# Mutating an antibody Fv against S-adenosylmethionine decarboxylase proenzyme

The target was S-adenosylmethionine decarboxylase proenzyme from Pseudonocardia.

Target sequence: MHVLADVTDVADPACFDPAFLVDAFHDALREAGTTVRRTLVEEFTPHGTSVMVVLAESHASLHTWPERRTMLIDAFTCGPVSPLPVVEKFAAKLGDCRVEVTRVDRGSGGPEH

Starting Fv, with heavy (H:) and light (L:) chains each numbered sequentially: VH: QVQLQESGPGLVKPSETLSLTCTVSGFSVRYGGWHWVRQAPGKGLEWLGVIYGNSKAKYNTPFTSRLTISVDTSKNQFSLKLSSVTAADTAVYYCARRSELYTSHWGQGTLVTVSS VL: EIVLTQSPDFQSVTPKEKVTITCRASQSVGNLLHWYQQKPDQSPKLLIKHADELVSGIPSRFSGSGSGTDFTLTINSLEAEDAATYYCQQSQSGLSTFGQGTKLEIK

The two are predicted to dock like this:
């Protein structure tokens, strides 16, 4: 299952600090039951941070646009561990914000209808 | 260049509150993780907690009932208060900055002795 | 809580030898493990970040390896100035922790 999330209207600009973001994202991933294998952090000029995480279950990423008060999350897992809680647990660490979640089934694993 | 300097009393009586301040220069406390770490004489490093510029804090489990970390962005400082101290709290206290995922900058450390 | 166990606690070594220090985590920390050197009466100094990235200004005789639960700090051709205590630290958990330390002495 692949989860895409738009986190918008993030009220506190200090939440875009890379040190806080990486810590909060790792906490959310751990609390959701995923296993982190490797993390890459890239800061962009003039603004923005990308966090790319290789999971034992596949991957997760976080991208920020501080000037738009926006964070974009994608989480993909290929096993029994669901990526859905990652977004909820991460957003709870930000305080006031708006969250929109899109769920995408990938490969041949979609529901029989 | 980022510099961190601990300040506060070097002697604290048992049962009182240990209070330390870290003054930061060369970087804003609004960004980064701001840590307290201590080292008892002849012992290893013990992580106490972290605060971020958004005032979110985390504390090491043994300290959750006694430890408060705060940040003052107007003074560019962060602080530690440890209540109900005993001789076991005698240590060198370091303030430190975490850049992303590792501790990049350390203060000199200040010895705090808990004694009658 | 993630516990980091270093091995050995203490090692006495001859100059020019290769030294290996290990750090074992009680659960996976990915690559979020860092190595510090501390000399007597000094603050810790970062050597290796993210398991294997040498910090600018640190001599190339230092290297790090590992991921998940098992990590190694290697000092190739030990120098007298490398006599110190070495700590690993994990930053993956919300509660950061240090290993107990490894003291190196030069014979």

Nothing here was measured; every structure and every effect on binding is a prediction.

## Round 1: H:Gly33 to Phe and L:Gly30 to Ser

With H:Gly33 changed to Phe and L:Gly30 to Ser, the Fv was predicted to bind far more weakly than the starting design. H:Gly33 in CDR-H1 had grazed target Ala19, while L:Gly30 in CDR-L1 had lain just within reach of target Val36 and Arg37. The variant could not be placed reliably on the target, so its new contacts were unknown. Glycine fits where other residues cannot, and either replacement may have crowded the interface or distorted a loop. Neither was kept.

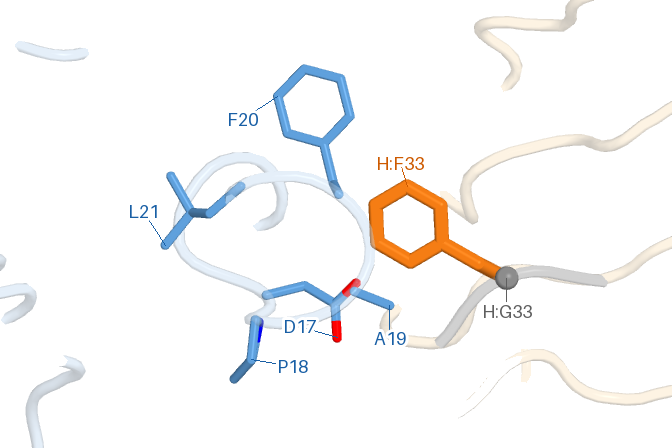
H:Gly33 to Phe, overlaid on the starting pose near target Asp17 to Leu21, with the old side chain gray, the new one orange and target residues blue. Only one of the repeated predictions is pictured each time, with dashes for its possible hydrogen bonds; the text follows the consensus of the predictions, so the two can differ.

## Round 2: H:Glu100 to Val

Mutating H:Glu100 to Val in CDR-H3 left predicted binding about the same. The glutamate had sat near another negative charge, target Glu43. Valine removed that pairing and rested against target Val22 and Val41. However, H:Lys58 lost its salt bridge to target Asp23 and H:Leu101 lost its packing with target Val22, which may have offset any benefit. The starting Fv remained the working design.

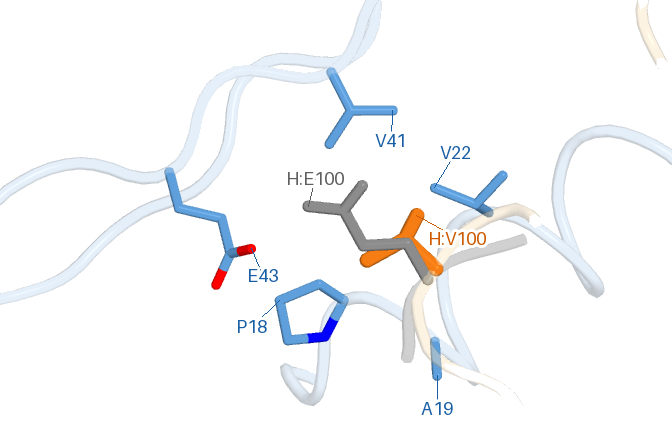
H:Glu100 to Val, with target Pro18, Ala19, Val22, Val41 and Glu43.

## Round 3: H:Tyr31 to Asn and H:Gly33 to Phe

The CDR-H1 pair H:Tyr31 to Asn and H:Gly33 to Phe gave a variant predicted to bind much more weakly. The tyrosine had leaned on target Asp17, and the glycine had lightly touched target Ala19. No dependable model of the new complex emerged. H:Phe33 was shared with round 1, which cast suspicion on bulk at that position, although losing the tyrosine could also have mattered. Both mutations were dropped.

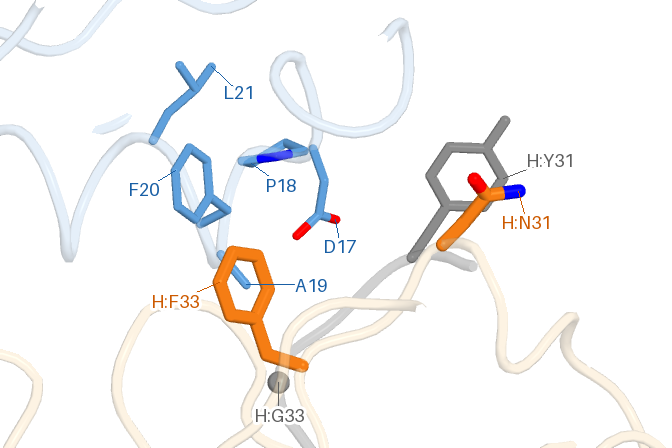
H:Tyr31 to Asn and H:Gly33 to Phe, superimposed on the starting pose beside target Asp17 to Leu21.

## Round 4: L:Ser28 to Trp

Replacing L:Ser28 with Trp in CDR-L1 made no appreciable difference to predicted binding. The serine had only brushed target Val36, whereas the indole lay against target Arg37. Aromatic rings often pair well with arginine, but this added contact appeared to be worth little, and the serine stayed.

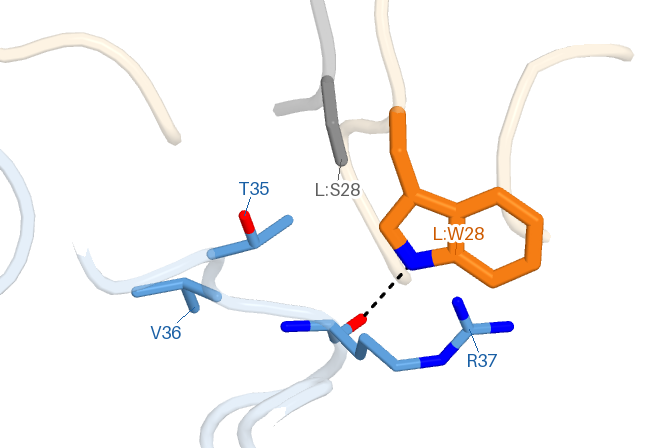
L:Ser28 to Trp, beside target Thr35, Val36 and Arg37.

## Round 5: H:Gly33 to Arg and H:Asn54 to Lys

When H:Gly33 became Arg and H:Asn54 became Lys, the Fv was predicted to bind far more weakly. The glycine had bordered target Ala19, and H:Asn54 in CDR-H2 had packed against target Ala14 and Phe20. The variant's position on the target was uncertain. Positive charge might have seemed suited to a surface bearing target Asp17 and Asp23, but arginine, like phenylalanine, may have been too large for H:33. The lysine's effect could not be separated out, and the pair was discarded.

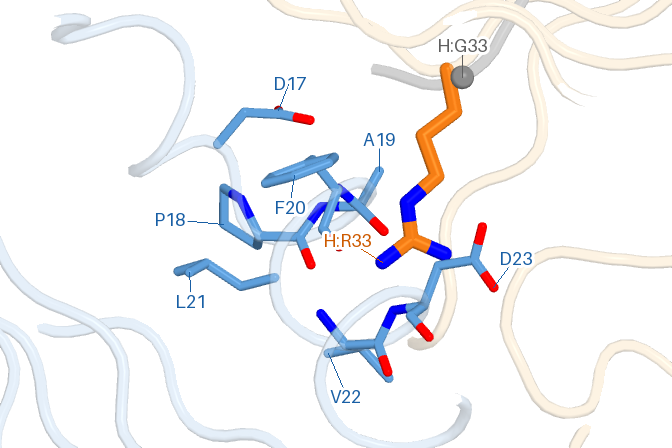
H:Gly33 to Arg, overlaid on the starting pose alongside target Asp17 to Asp23.

## Round 6: H:Glu100 to Phe

The H:Glu100 to Phe variant was predicted to bind about as tightly as the working design. In place of a carboxylate close to target Glu43, a neutral ring now contacted target Pro18, Val41 and Glu43. As with valine, relieving the like-charge pairing and adding nonpolar contact brought no clear gain, and this time the contacts did not explain why. The mutation was not adopted.

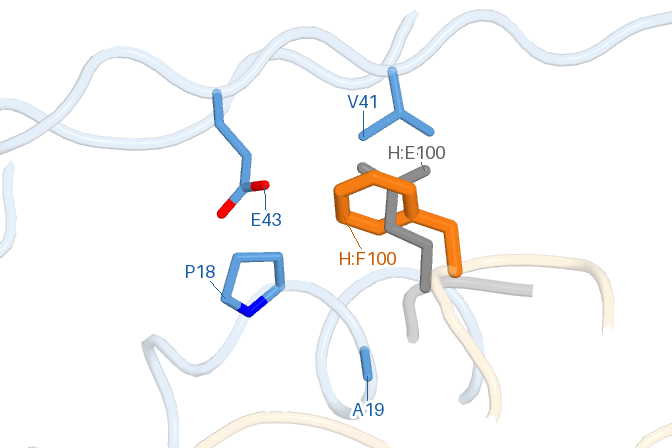
H:Glu100 to Phe, among target Pro18, Ala19, Val41 and Glu43.

## Round 7: H:Arg98 to Ala and L:Ser93 to Gly

Together, H:Arg98 to Ala in CDR-H3 and L:Ser93 to Gly in CDR-L3 produced an Fv predicted to bind more tightly. Their own contacts changed little. The arginine had skimmed target Ala19 and Asp23, the alanine skimmed only Ala19, and L:93 stayed in marginal contact with target Arg30.

The gains appeared nearby: H:Ser99 formed a main-chain hydrogen bond with the backbone of target Ala19, and H:Leu101 packed against target Asp23. Trimming side chains may have let CDR-H3 settle against this helix, though neither mutation was tested alone. Both entered the working design.

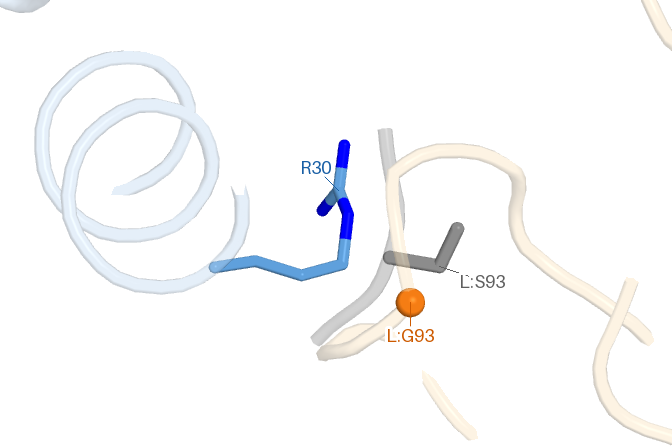
L:Ser93 to Gly, next to target Arg30.

## Round 8: H:Arg30 to Trp

Predicted binding was essentially unchanged when H:Arg30 in CDR-H1 was mutated to Trp. The arginine had made no consistent contact with the target, and the tryptophan reached target Ala14. As in round 4, a large ring found something to touch without an evident benefit. The working design kept its arginine.

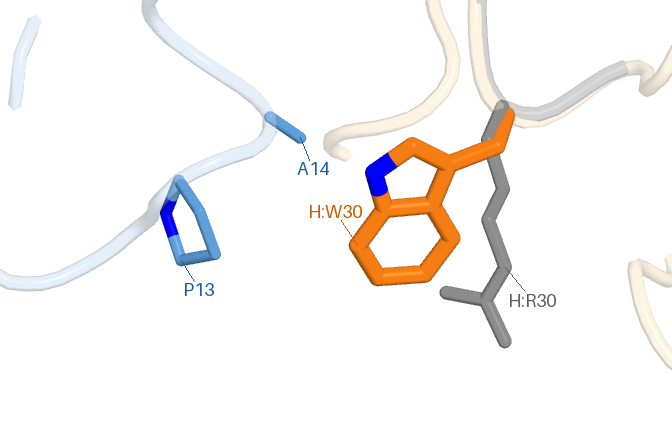
H:Arg30 to Trp, near target Pro13 and Ala14.

## Round 9: H:Asn54 to Ile and L:Asn31 to Tyr

An Fv carrying H:Asn54 to Ile and L:Asn31 to Tyr was predicted to bind much more weakly. In the working design, H:Asn54 rested on target Phe20, while L:Asn31 in CDR-L1 packed against target Arg38 and hydrogen-bonded to the backbone of target Thr39. No trustworthy arrangement was found for the variant. Isoleucine could in principle suit a phenylalanine neighbor, but its branched side chain tolerates fewer turn conformations than asparagine and may have disturbed CDR-H2. The light-chain change was also a possible cause, and neither was retained.

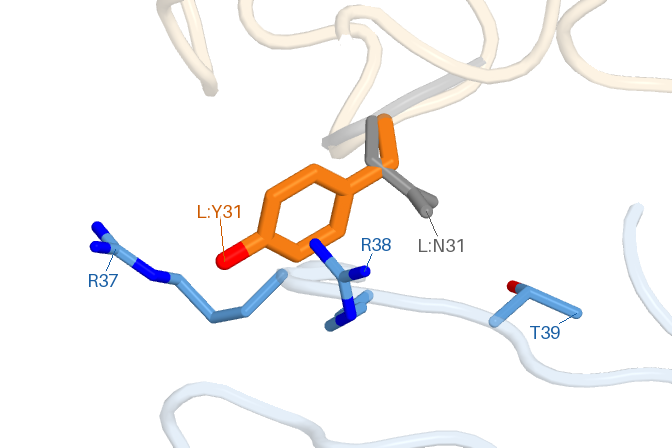
L:Asn31 to Tyr, placed on the working design's pose by target Arg37, Arg38 and Thr39.

## Round 10: H:Tyr31 to Asn and L:Asn31 to Tyr

Combining H:Tyr31 to Asn with L:Asn31 to Tyr yielded a variant predicted to bind more weakly. The shorter H:Asn31 scarcely reached target Asp17, where the ring had packed. L:Tyr31 kept the contact with target Arg38, but the hydrogen bond to target Thr39 gave way to a backbone-to-backbone bond with target Arg37. Elsewhere, H:Asn54 gained contact with target Ala14, and H:Glu100 was no longer close to target Glu43.

Lost packing at H:31 was a plausible cost, though it was not isolated. Because a complex could still be modelled with L:Tyr31, H:Ile54 became the likelier source of trouble in round 9. The working design stood.

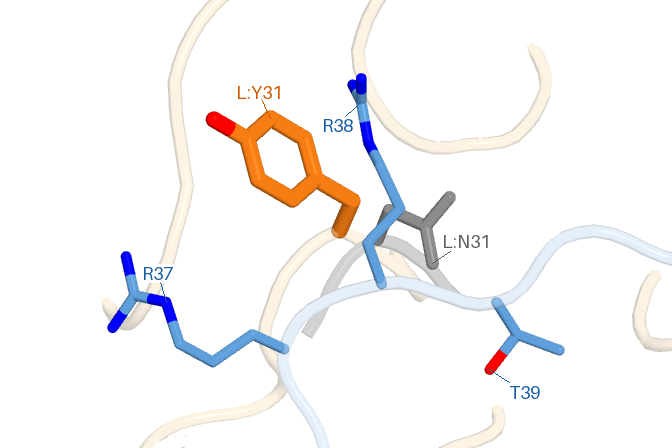
L:Asn31 to Tyr, with target Arg37, Arg38 and Thr39.

## Round 11: H:Asn54 to Pro and H:Lys58 to His

After the CDR-H2 mutations H:Asn54 to Pro and H:Lys58 to His, the Fv was predicted to bind far more weakly. The asparagine had contacted target Phe20, and the lysine had formed salt bridges with target Asp23 and Asp27, a helical turn apart. The variant had no reliable binding orientation. Histidine, being shorter and mostly neutral, was unlikely to replace those bridges, and proline may have strained the loop. Both were set aside.

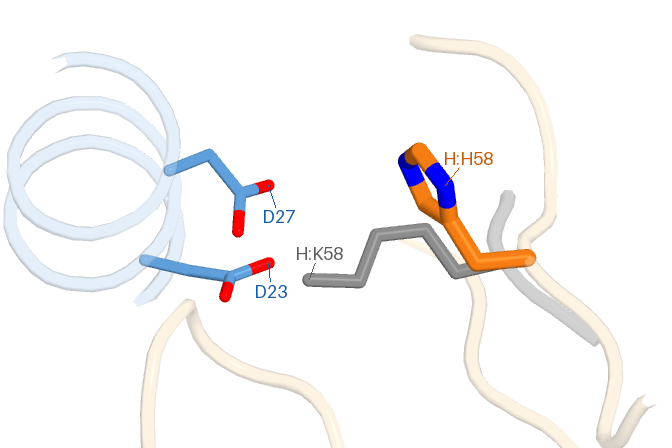
H:Lys58 to His, overlaid on the working design's pose beside target Asp23 and Asp27.

## Round 12: H:Lys56 to Tyr

With the single CDR-H2 mutation H:Lys56 to Tyr, the Fv was predicted to bind more tightly. Lysine had packed only against target Phe20. Tyrosine kept that contact, extended to target Ala24 and Lys93, and hydrogen-bonded to target Asp27. Its ring seemed to suit the nonpolar patch on the helix, and its hydroxyl the acid beside it. Removing a positive charge near target Lys93 may also have helped.

H:Asn54 gained packing with target Ala14 and Cys15. Meanwhile, the backbone bond from H:Ser99 to target Ala19 disappeared, as did packing of H:Glu100 with target Val41 and of L:Asn31 with target Arg38. The tyrosine was carried forward.

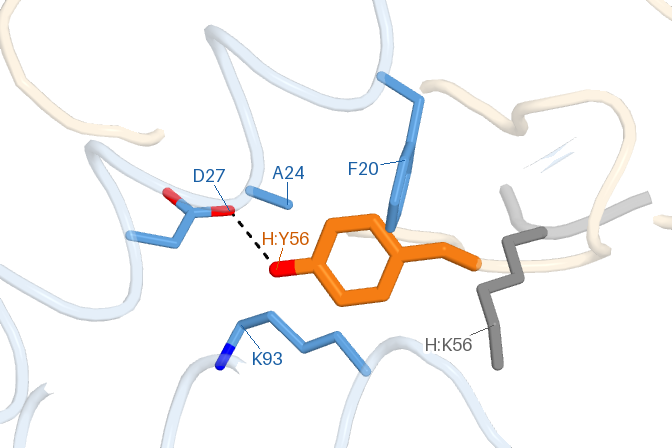
H:Lys56 to Tyr, among target Phe20, Ala24, Asp27 and Lys93.

## Round 13: H:Gly33 to Phe and H:Tyr56 to Asn

Introducing H:Gly33 to Phe with H:Tyr56 to Asn left the Fv predicted to bind much more weakly. The pair put bulk beside target Ala19 and removed the side chain that had engaged target Phe20, Ala24, Asp27 and Lys93. As with every earlier replacement of H:Gly33, the complex could not be modelled with confidence. Crowding there was again a reasonable inference, perhaps compounded by losing the tyrosine. Neither mutation was kept.

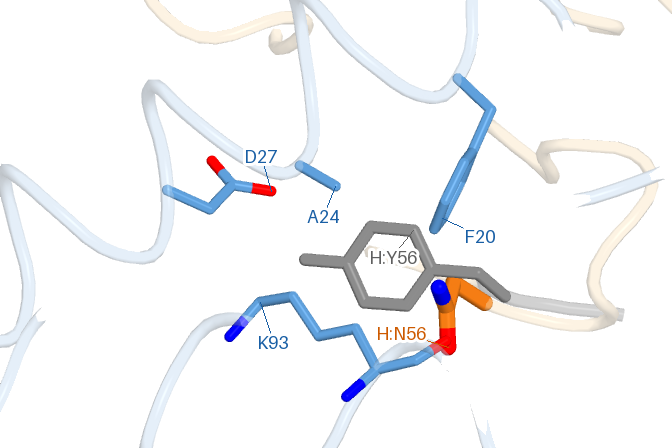
H:Tyr56 to Asn, superimposed on the working design's pose with target Phe20, Ala24, Asp27 and Lys93.

## Round 14: H:Glu100 to Ile and L:Ser96 to Trp

The variant with H:Glu100 to Ile and L:Ser96 to Trp was predicted to bind more tightly. By this stage the glutamate had no stable partner on the target. Isoleucine settled against target Pro18 and Val22 on the helix and Val41 on a strand, a good chemical match. L:96 in CDR-L3 made no persistent target contact as either serine or tryptophan, and H:Lys58 now lay near the like charge of target Arg30.

The new packing could not simply be given the credit, since valine and phenylalanine at H:100 had made no difference in the starting Fv. Isoleucine's shape, an indirect effect of the tryptophan or the intervening mutations could each have mattered. Both changes joined the working design.

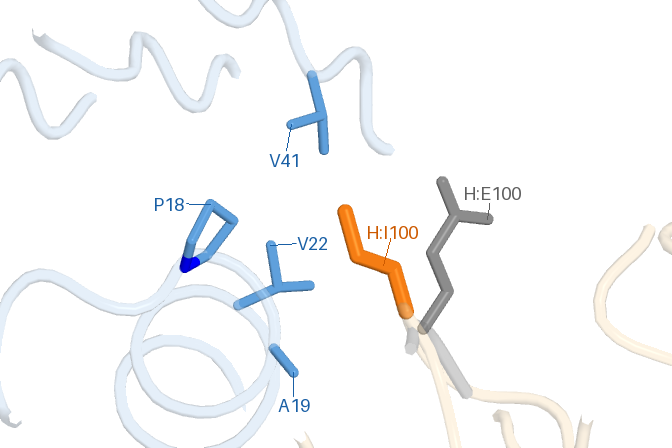
H:Glu100 to Ile, with target Pro18, Ala19, Val22 and Val41.

## Round 15: H:Tyr56 to Asn

On its own, H:Tyr56 to Asn gave an Fv predicted to bind more weakly. Asparagine still touched target Phe20 but lost the packing with target Ala24 and Lys93 and the hydrogen bond to target Asp27. Packing also lapsed between H:Asn54 and target Cys15, and between H:Lys58 and target Asp27. This supported the value of the tyrosine's reach, and the milder decline suggested that H:Phe33 had contributed to the large loss in round 13. The tyrosine stayed.

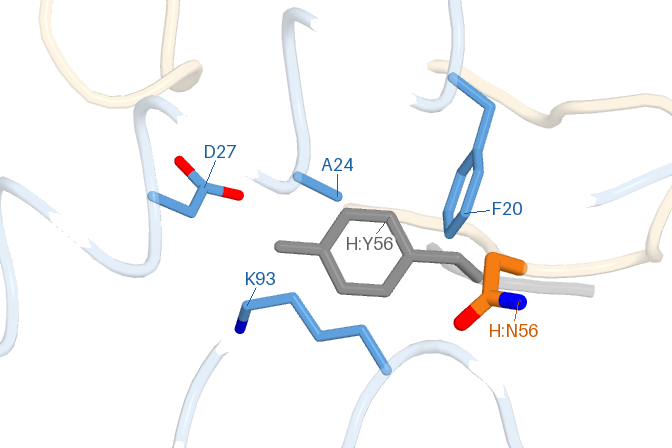
H:Tyr56 to Asn, beside target Phe20, Ala24, Asp27 and Lys93.

## The final design

The best design overall came from round 14 and was predicted to bind far more tightly than the start, with a confidently modelled interface. It carried H:Lys56 to Tyr, H:Arg98 to Ala, H:Glu100 to Ile, L:Ser93 to Gly and L:Ser96 to Trp.

Final sequence: VH: QVQLQESGPGLVKPSETLSLTCTVSGFSVRYGGWHWVRQAPGKGLEWLGVIYGNSYAKYNTPFTSRLTISVDTSKNQFSLKLSSVTAADTAVYYCARASILYTSHWGQGTLVTVSS VL: EIVLTQSPDFQSVTPKEKVTITCRASQSVGNLLHWYQQKPDQSPKLLIKHADELVSGIPSRFSGSGSGTDFTLTINSLEAEDAATYYCQQSQGGLWTFGQGTKLEIK

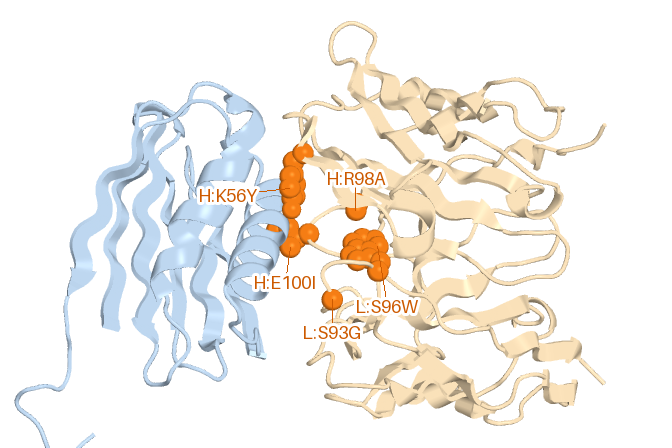
The whole final complex, with the target pale blue, the binder pale orange and side chains that differ from the start shown as orange spheres.

## What the predictions favored

The predictions favored a heavy chain fitted closely to the target's helical surface from Pro18 to Asp27. The clearest preference was for tyrosine at H:56, covering target Phe20 and Ala24 while hydrogen-bonding to Asp27. Around it, H:Tyr52 packed against the helix and bonded to target Asp23, the positive H:Lys58 paired with target Asp23 and Asp27, and the compact H:Asn54 met target Ala14, Cys15 and Phe20. The ring of H:Tyr31 and the backbone of H:Gly32 held target Asp17, while L:Gln92 hydrogen-bonded to target Arg30 and Val36.

Nonpolar H:Ile100 and H:Leu101 covered the patch around target Val22, although hydrophobicity at H:100 was not enough by itself, and isoleucine was favored only in a pairing with L:Trp96. Small residues at H:98 and L:93 were likewise tested and favored only together.

The predictions argued against bulk at H:33 and against replacing H:Tyr31, H:Asn54 or H:Lys58, though all of that evidence came from paired mutations. Tryptophans that merely added a contact, at L:28 or H:30, brought no predicted gain.